The target is the chloroplastic ATP synthase epsilon chain from Streptophyta; the sequence shown may be one domain of it.

Target sequence: MSFQVRIIAPNGIIWDSEAEEIILSTNTGKIGVLTNHTSLLTGLDIGTIRIRALNNQWNTLALMSGFAVIKDNVATIIVSEAENGANIKSEEAQTQLEEAKSYFNTAKGTKNEVEANLAVKRAETRLKASQNL

Starting binder, a minibinder of 92 residues: DDEDDDDKFFFDLDFFFELVDLIEKLIDAFFDQGDDNDELKELKRQLKRKIRQLKEAAKRHDGGDNKDTFKDIEDIFEEIFDGVDKFIDKRR

The structures and the outcomes below are all computed, estimated from predicted interfaces; nothing here has been measured.

What happens with asparagine in place of Asp85, in the binder's third helix? The substitution trades a negatively charged acid for its neutral amide, with almost no change in size.

Result: The substitution is predicted to be advantageous, and the candidate becomes the new reference. The starting design has no binding mode that the prediction trusts, so there are no old contacts to compare with. With Asn85 in place, a pose emerges in which this residue hydrogen-bonds to the target's Arg6 and Thr76. A likely reason is that a neutral polar side chain suits this spot, although the contacts don't settle why an acid does less well so near an arginine.

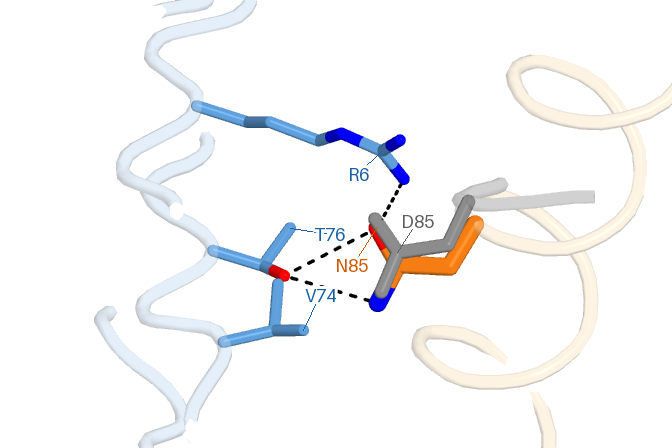
Asparagine (orange) in place of the binder's Asp85 (gray), with the target's Arg6, Val74 and Thr76 in blue. Throughout, dashed lines are the polar contacts of just the one model drawn; the discussion ignores those that don't recur across predictions.

How does methionine in place of Asn85 compare, at the same position in the third helix? This substitution exchanges a polar amide for a longer, greasy side chain.

Result: Predicted binding is reduced, and the reference stays as it was. In the reference, Asn85 hydrogen-bonds to the target's Arg6 and Thr76. With methionine, the prediction no longer settles on a reliable pose. Methionine's side chain cannot replace those hydrogen bonds, which probably accounts for at least part of the loss.

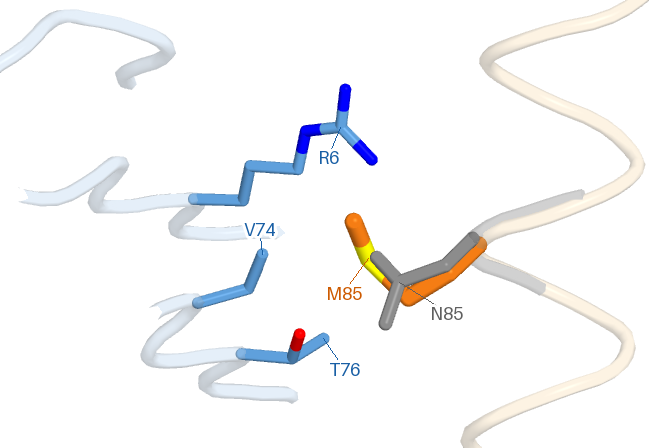
Methionine in place of the binder's Asn85, laid onto the earlier design's pose, with the target's Arg6, Val74 and Thr76.

What does leucine do in place of Ile88, one turn further along the third helix? The two side chains have the same number of atoms and are equally hydrophobic, but they branch at different points.

Result: The candidate comes out behind in the prediction, so Ile88 is kept. In the reference, Ile88 lies against the target's Arg6, Ile8 and Ile13. With leucine, the model offers no dependable placement of the binder. Since size and greasiness are matched, the difference may come down to side-chain shape, which would mean a close fit here.

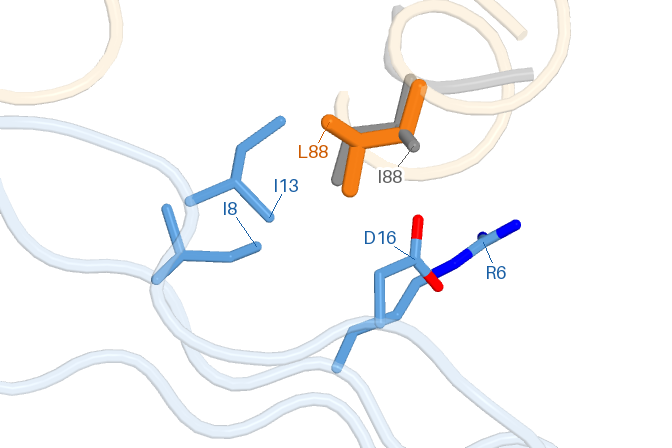
Leucine in place of the binder's Ile88, with the target's Arg6, Ile8, Ile13 and Asp16.

Does tyrosine in place of Lys8 change anything, in the loop before the first helix? A flexible, positively charged side chain gives way to a large aromatic one with a hydroxyl group.

Result: Predicted binding is essentially unchanged, and the reference is retained. Neither Lys8 nor Tyr8 has a lasting contact with the target. That suggests a position outside the working interface, where even a marked change of chemistry has little to act on.

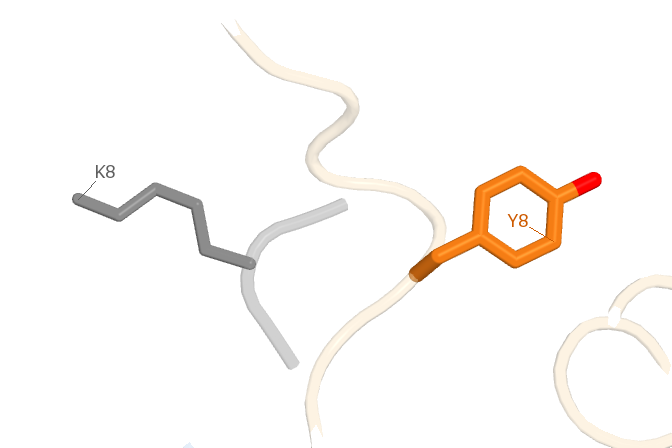
Tyrosine in place of the binder's Lys8, with the old binder laid onto the new pose and no target residue close enough to be drawn.

What follows from valine in place of Leu19, in the middle of the first helix? Both side chains are hydrophobic, and valine is the smaller.

Result: This substitution is expected to hurt, and it is not carried forward. Leu19 in the reference rests on the target's Gly66 and Phe67. Once it is trimmed to valine, confidence in the pose disappears. The shorter side chain probably fills less of the space beside Phe67.

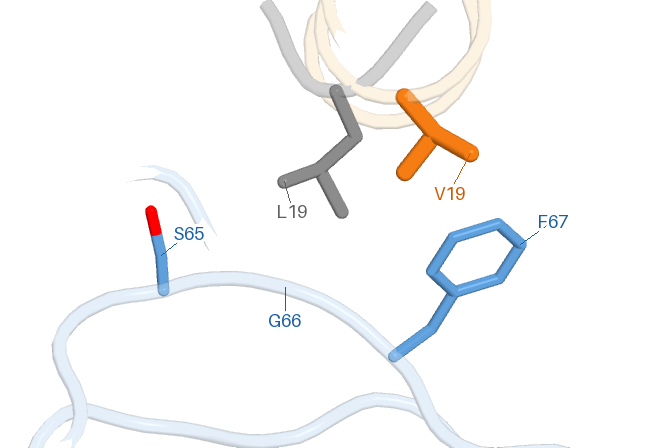
Valine in place of the binder's Leu19, with the target's Ser65, Gly66 and Phe67.

What do two substitutions do together: asparagine in place of Ala29, late in the first helix, and glutamine in place of Arg92, the last residue of the chain? The first adds a polar group to a very small side chain, and the second removes a positive charge while staying polar.

Result: The pair is superior by the score, and this candidate becomes the reference. Ala29 only grazes the target's Pro10, whereas Asn29 sits firmly against it. Arg92 forms a salt bridge with the target's Asp16 but also lies near Arg6, which carries the same positive charge; Gln92 keeps a hydrogen bond to Asp16. Easing that repulsion may help, as may the fuller contact at Pro10, but the two changes are tested only together and neither can claim the gain.

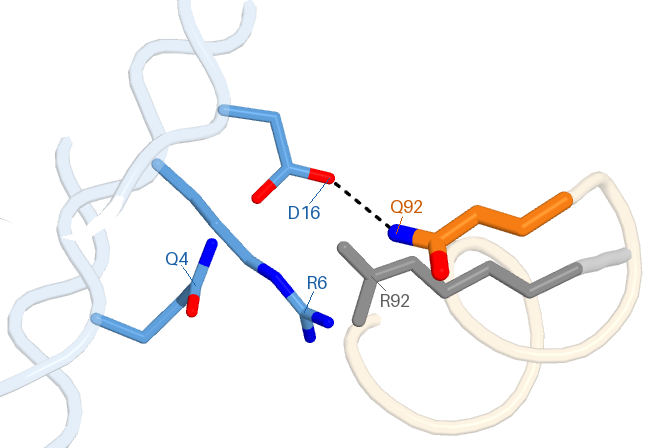
Glutamine in place of the binder's Arg92, with the target's Gln4, Arg6 and Asp16.

How does the binder fare with glutamine in place of Asp89, near the end of the third helix? The side chain stays polar but loses its negative charge.

Result: The substitution is predicted to be severely damaging, and Asp89 stays in the reference. There it forms a salt bridge with the target's Arg6. With glutamine, no trustworthy pose remains. A neutral amide cannot form a salt bridge, so the lost charge pairing is the natural suspect.

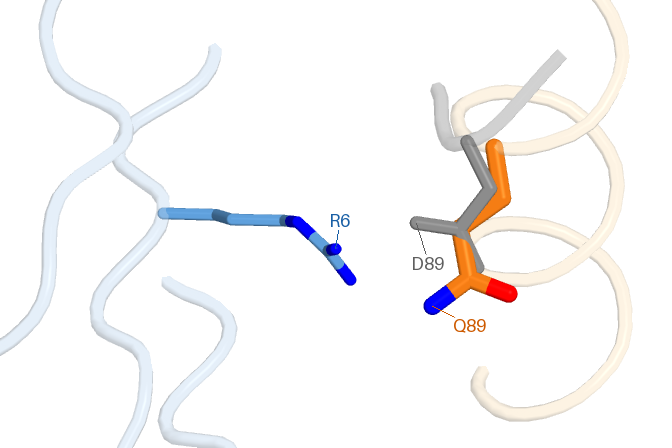
Glutamine in place of the binder's Asp89, with the target's Arg6.

What do two alanines do at once, one in place of Ile23 in the first helix and one in place of Glu78 in the third? Both substitutions cut a side chain back to a single carbon; one removes hydrophobic bulk, the other a negative charge.

Result: Together they leave the candidate inferior by the score, and neither is kept. Ile23 in the reference packs against the target's Ile78, while Glu78 makes only a glancing contact with Lys71. Neither alanine holds a lasting contact. Losing the hydrophobic packing at Ile78 is a plausible cause, but because the two changes arrive together, the harm cannot be assigned to either one.

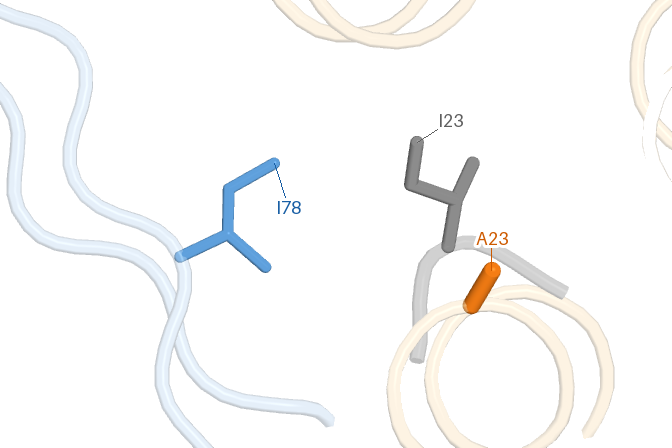
Alanine in place of the binder's Ile23, with the target's Ile78.

Does methionine in place of Phe77 matter, near the start of the third helix? A rigid aromatic ring is replaced by a flexible, unbranched hydrophobic chain.

Result: Predicted binding is improved, and Met77 enters the reference. The listed contacts say little about why, since phenylalanine and methionine both pack on the target's Leu41. Methionine's flexibility may let it settle better there, but that is only a guess.

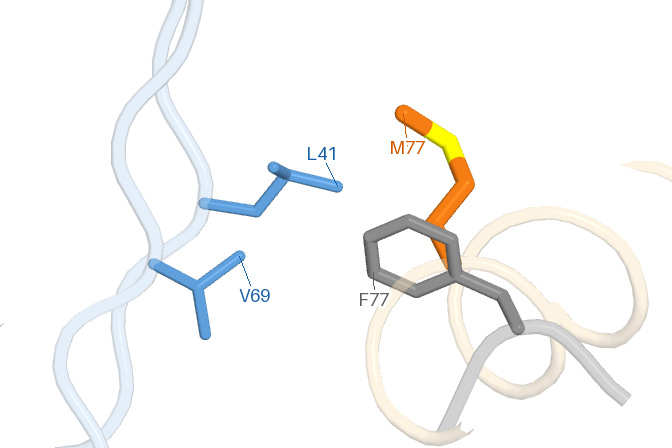
Methionine in place of the binder's Phe77, with the target's Leu41 and Val69.

What does phenylalanine do in place of Leu19, the first-helix position already tried with valine? This time the hydrophobic side chain grows, and it becomes aromatic.

Result: The candidate comes out ahead in the prediction and is the new reference. Leu19 packs on the target's Phe67, and Phe19 does the same. Elsewhere, the binder's Phe9 gives up its packing on the target's Leu41 and Thr42, yet the overall result still improves. A larger, aromatic surface facing an aromatic residue is a reasonable explanation, and it agrees with the poor showing of the smaller valine.

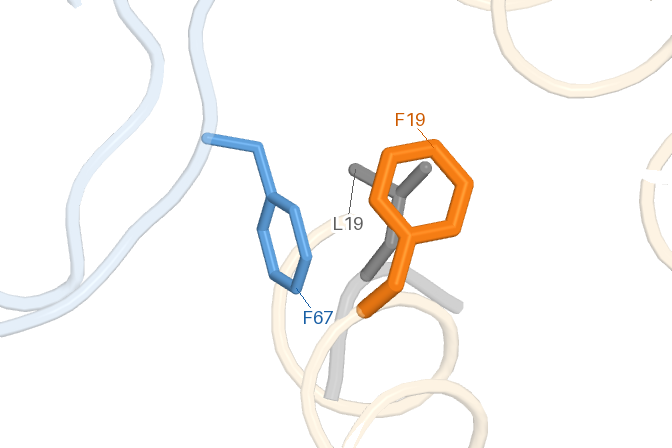
Phenylalanine in place of the binder's Leu19, with the target's Phe67.

What happens with aspartate in place of Val84, in the third helix? A compact hydrophobic side chain becomes a negatively charged one of similar size.

Result: Predicted binding is reduced by a wide margin, and the reference keeps Val84. That valine packs on the target's Ile78. Asp84 has no steady contact with the target, and the whole binder is placed differently. A charged group is a poor partner for a greasy isoleucine, which probably explains why the original arrangement is abandoned.

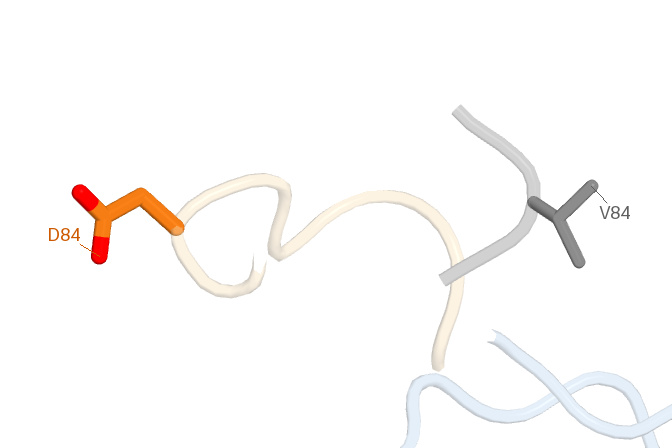
Aspartate in place of the binder's Val84, with the old binder laid onto the new pose and no target residue close enough to be drawn.

How does valine in place of Asp2 score, in the loop at the very start of the binder? An acidic side chain is exchanged for a hydrophobic one.

Result: The substitution is predicted to be tolerated, with no meaningful difference, so the reference does not change. Neither Asp2 nor Val2 has a settled contact with the target. The position seems to lie away from the interface, leaving the switch from charged to greasy without visible effect.

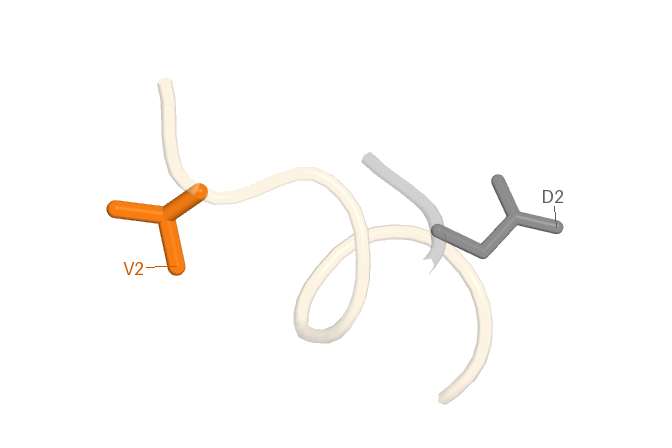
Valine in place of the binder's Asp2, with the old binder laid onto the new pose and no target residue close enough to be drawn.

Can phenylalanine stand in place of Asn85, the third-helix position where asparagine, aspartate and methionine have already been compared? A small polar side chain is replaced by a large aromatic one.

Result: The candidate falls far behind in the prediction, and Asn85 remains. In the reference, Asn85 hydrogen-bonds to the target's Arg6 and Thr76 and also packs on Thr76. Phe85 packs on Arg6 and Val74 instead, and only its backbone hydrogen-bonds to Arg6. The binder's Asp82 also loses its salt bridge with the target's Lys71. As with methionine, a hydrophobic side chain cannot supply the polar contacts made by asparagine, and the extra bulk may disturb its surroundings.

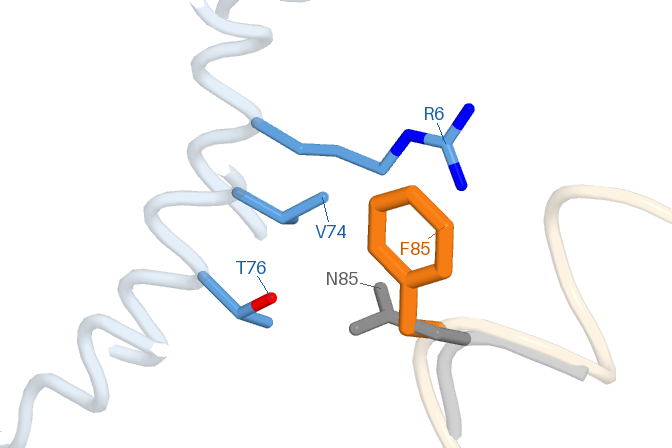
Phenylalanine in place of the binder's Asn85, with the target's Arg6, Val74 and Thr76.

What does alanine do in place of Phe15, early in the first helix? Nearly all of a large aromatic side chain is removed.

Result: Predicted binding is unchanged, and the reference stands. Phe15 packs on the target's Gly43 and Phe67, while Ala15 has only a slight touch on Phe67. The binder's Leu26 also drops its packing on the target's Ile78. On contacts alone a loss would be expected, and they do not explain why none appears; perhaps Phe15 adds little to the prediction despite its size.

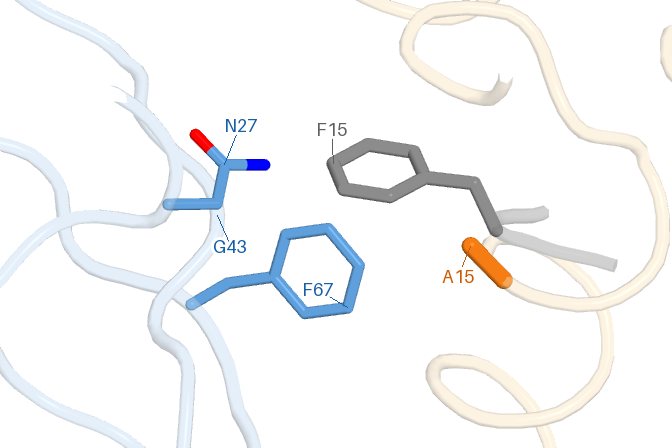
Alanine in place of the binder's Phe15, with the target's Asn27, Gly43 and Phe67.

What is the effect of leucine in place of Phe10, in the loop leading to the first helix? The side chain stays hydrophobic but loses its aromatic ring.

Result: The prediction puts the candidate level with the reference, which is kept. Neither Phe10 nor Leu10 keeps a lasting contact with the target. With no partner to gain or lose, a milder hydrophobic side chain appears to serve equally well.

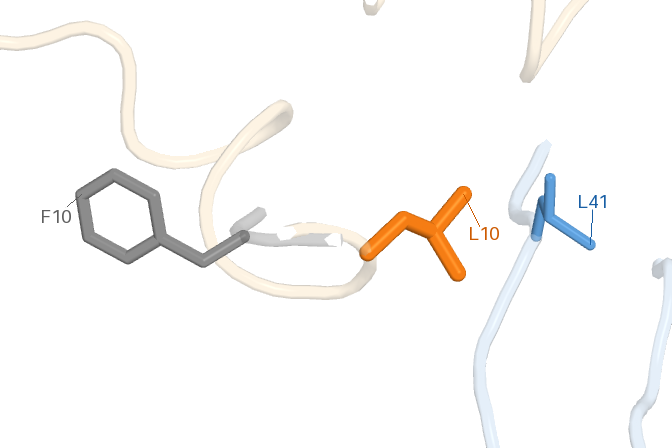
Leucine in place of the binder's Phe10, with the target's Leu41.

And serine in place of Phe9, the neighboring loop residue? Here a large aromatic side chain becomes a small polar one.

Result: The score barely moves, and the substitution is not adopted. In the present reference Phe9 has no steady contact with the target, having lost its earlier packing when Phe19 came in, and Ser9 has none either. An exposed side chain without a partner is probably easy to replace.

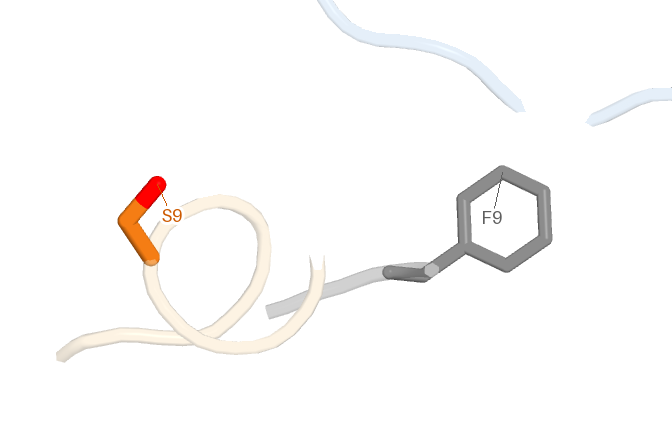
Serine in place of the binder's Phe9, with the old binder laid onto the new pose and no target residue close enough to be drawn.

How does proline in place of Asp5 behave, in the same leading loop? The substitution removes a negative charge and brings in a residue that stiffens the backbone.

Result: It is predicted to be tolerated, neither helping nor hurting, and the reference is unaltered. Asp5 and Pro5 both lack a lasting contact with the target. Proline is most disruptive inside a helix, so a loop away from the interface is a plausible place for it to pass unnoticed.

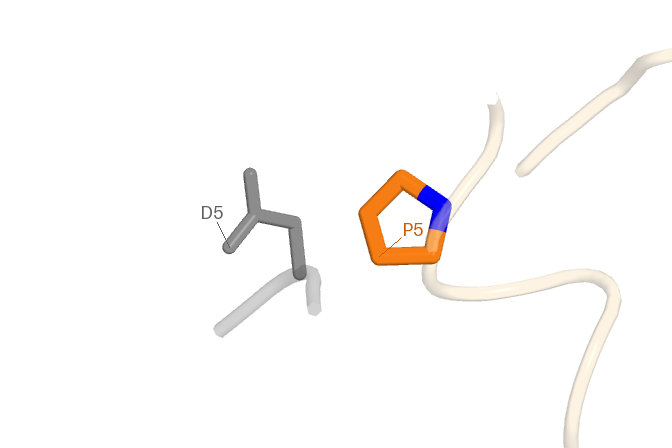
Proline in place of the binder's Asp5, with the old binder laid onto the new pose and no target residue close enough to be drawn.

What does methionine do in place of Glu78, in the third helix? A negatively charged side chain becomes a hydrophobic one of similar length.

Result: Predicted binding stays about the same, so Glu78 remains. It has only light contact with the target's Leu41 and Val69, whereas Met78 packs properly on Val69. The new hydrophobic contact looks sensible, yet it brings no predicted gain, and the contacts do not show why.

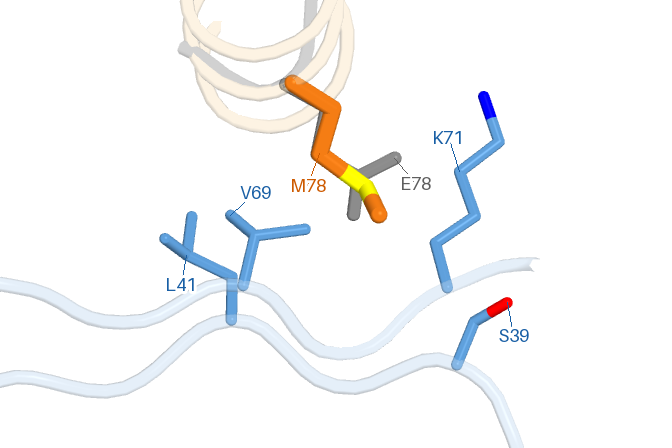
Methionine in place of the binder's Glu78, with the target's Ser39, Leu41, Val69 and Lys71.

What results from arginine in place of Glu18, beside Phe19 in the first helix? The charge flips from negative to positive, and the side chain becomes longer.

Result: The candidate and the reference are rated about equal, and the reference is not replaced. Glu18 hardly meets the target's Phe67, while Arg18 packs on it. The binder's Phe30 also gains a backbone-to-backbone hydrogen bond with the target's Pro10, but Met77 loses its packing on Phe67. These gains and losses may simply offset one another.

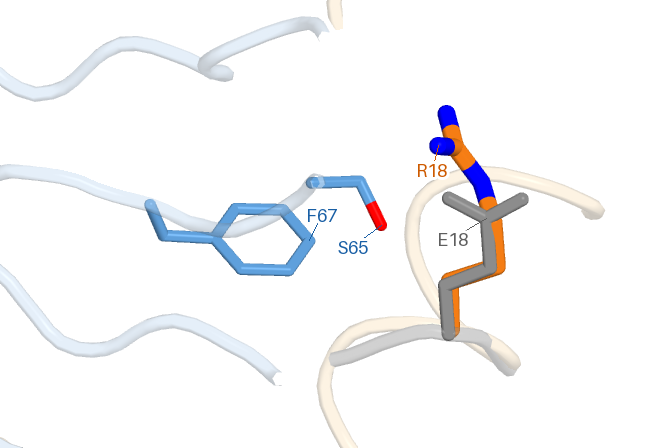
Arginine in place of the binder's Glu18, with the target's Ser65 and Phe67.

The overall best is therefore the candidate that brought in Phe19. It carries five substitutions relative to the start: Phe19, Asn29, Met77, Asn85 and Gln92. It is predicted to be far superior to the starting design, with a confident interface.

Final binder: DDEDDDDKFFFDLDFFFEFVDLIEKLIDNFFDQGDDNDELKELKRQLKRKIRQLKEAAKRHDGGDNKDTFKDIEDIMEEIFDGVNKFIDKRQ

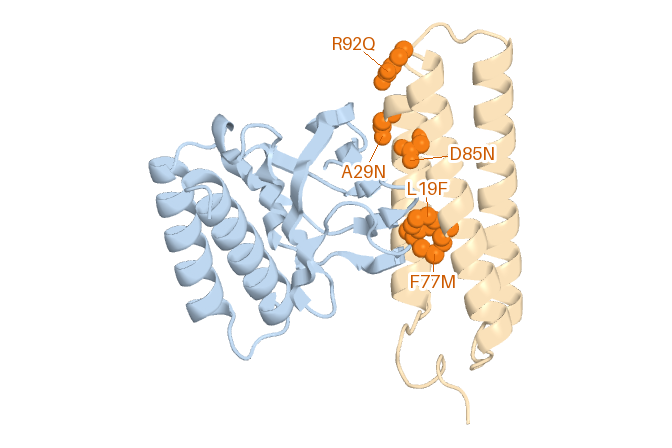
The whole final complex, with the target in pale blue, the binder in pale orange and the side chains that differ from the start as orange spheres.

What does this target want from a binder? The predictions favor two helices, the binder's first and third, that combine hydrophobic packing with a few well-placed polar contacts.

The polar contacts center on the target's Arg6. The binder's Asp89 forms a salt bridge with it, and the neutral glutamine is far worse, so an acid is favored there. At position 85, asparagine is preferred: aspartate, methionine and phenylalanine all score lower. Asp82 forms a salt bridge with the target's Lys71; it is never varied, so its importance is suggested only by that contact.

The hydrophobic contacts reach the target's Ile8, Ile13, Phe67 and Ile78. Position 88 favors isoleucine, even over leucine. Position 84 calls for a hydrophobic side chain such as valine and is badly hurt by a charge. Against Phe67, position 19 does best with phenylalanine, less well with leucine and poorly with valine. Position 77 favors methionine over phenylalanine, for reasons the contacts leave open. Leu22, Leu26 and Phe81 also pack on the target's Ile78, but they are not tested.

Some lessons stay uncertain. Asn29 and Gln92 help as a pair, with no way to divide the credit. Alanines at 23 and 78 hurt as a pair; methionine alone at 78 makes no difference, which leaves the role of Ile23 likely but unproven.

Contact alone is not a reliable guide to importance. Phe15 packs on the target, yet alanine does as well there, and added packing from Met78 or Arg18 brings no predicted gain. The leading loop, at positions 2, 5, 8, 9 and 10, accepts the changes tried and offers little leverage. What the predictions warn against is a charge facing the target's Ile78, the loss of the acid that pairs with Arg6, and a greasy side chain where Asn85 makes its hydrogen bonds.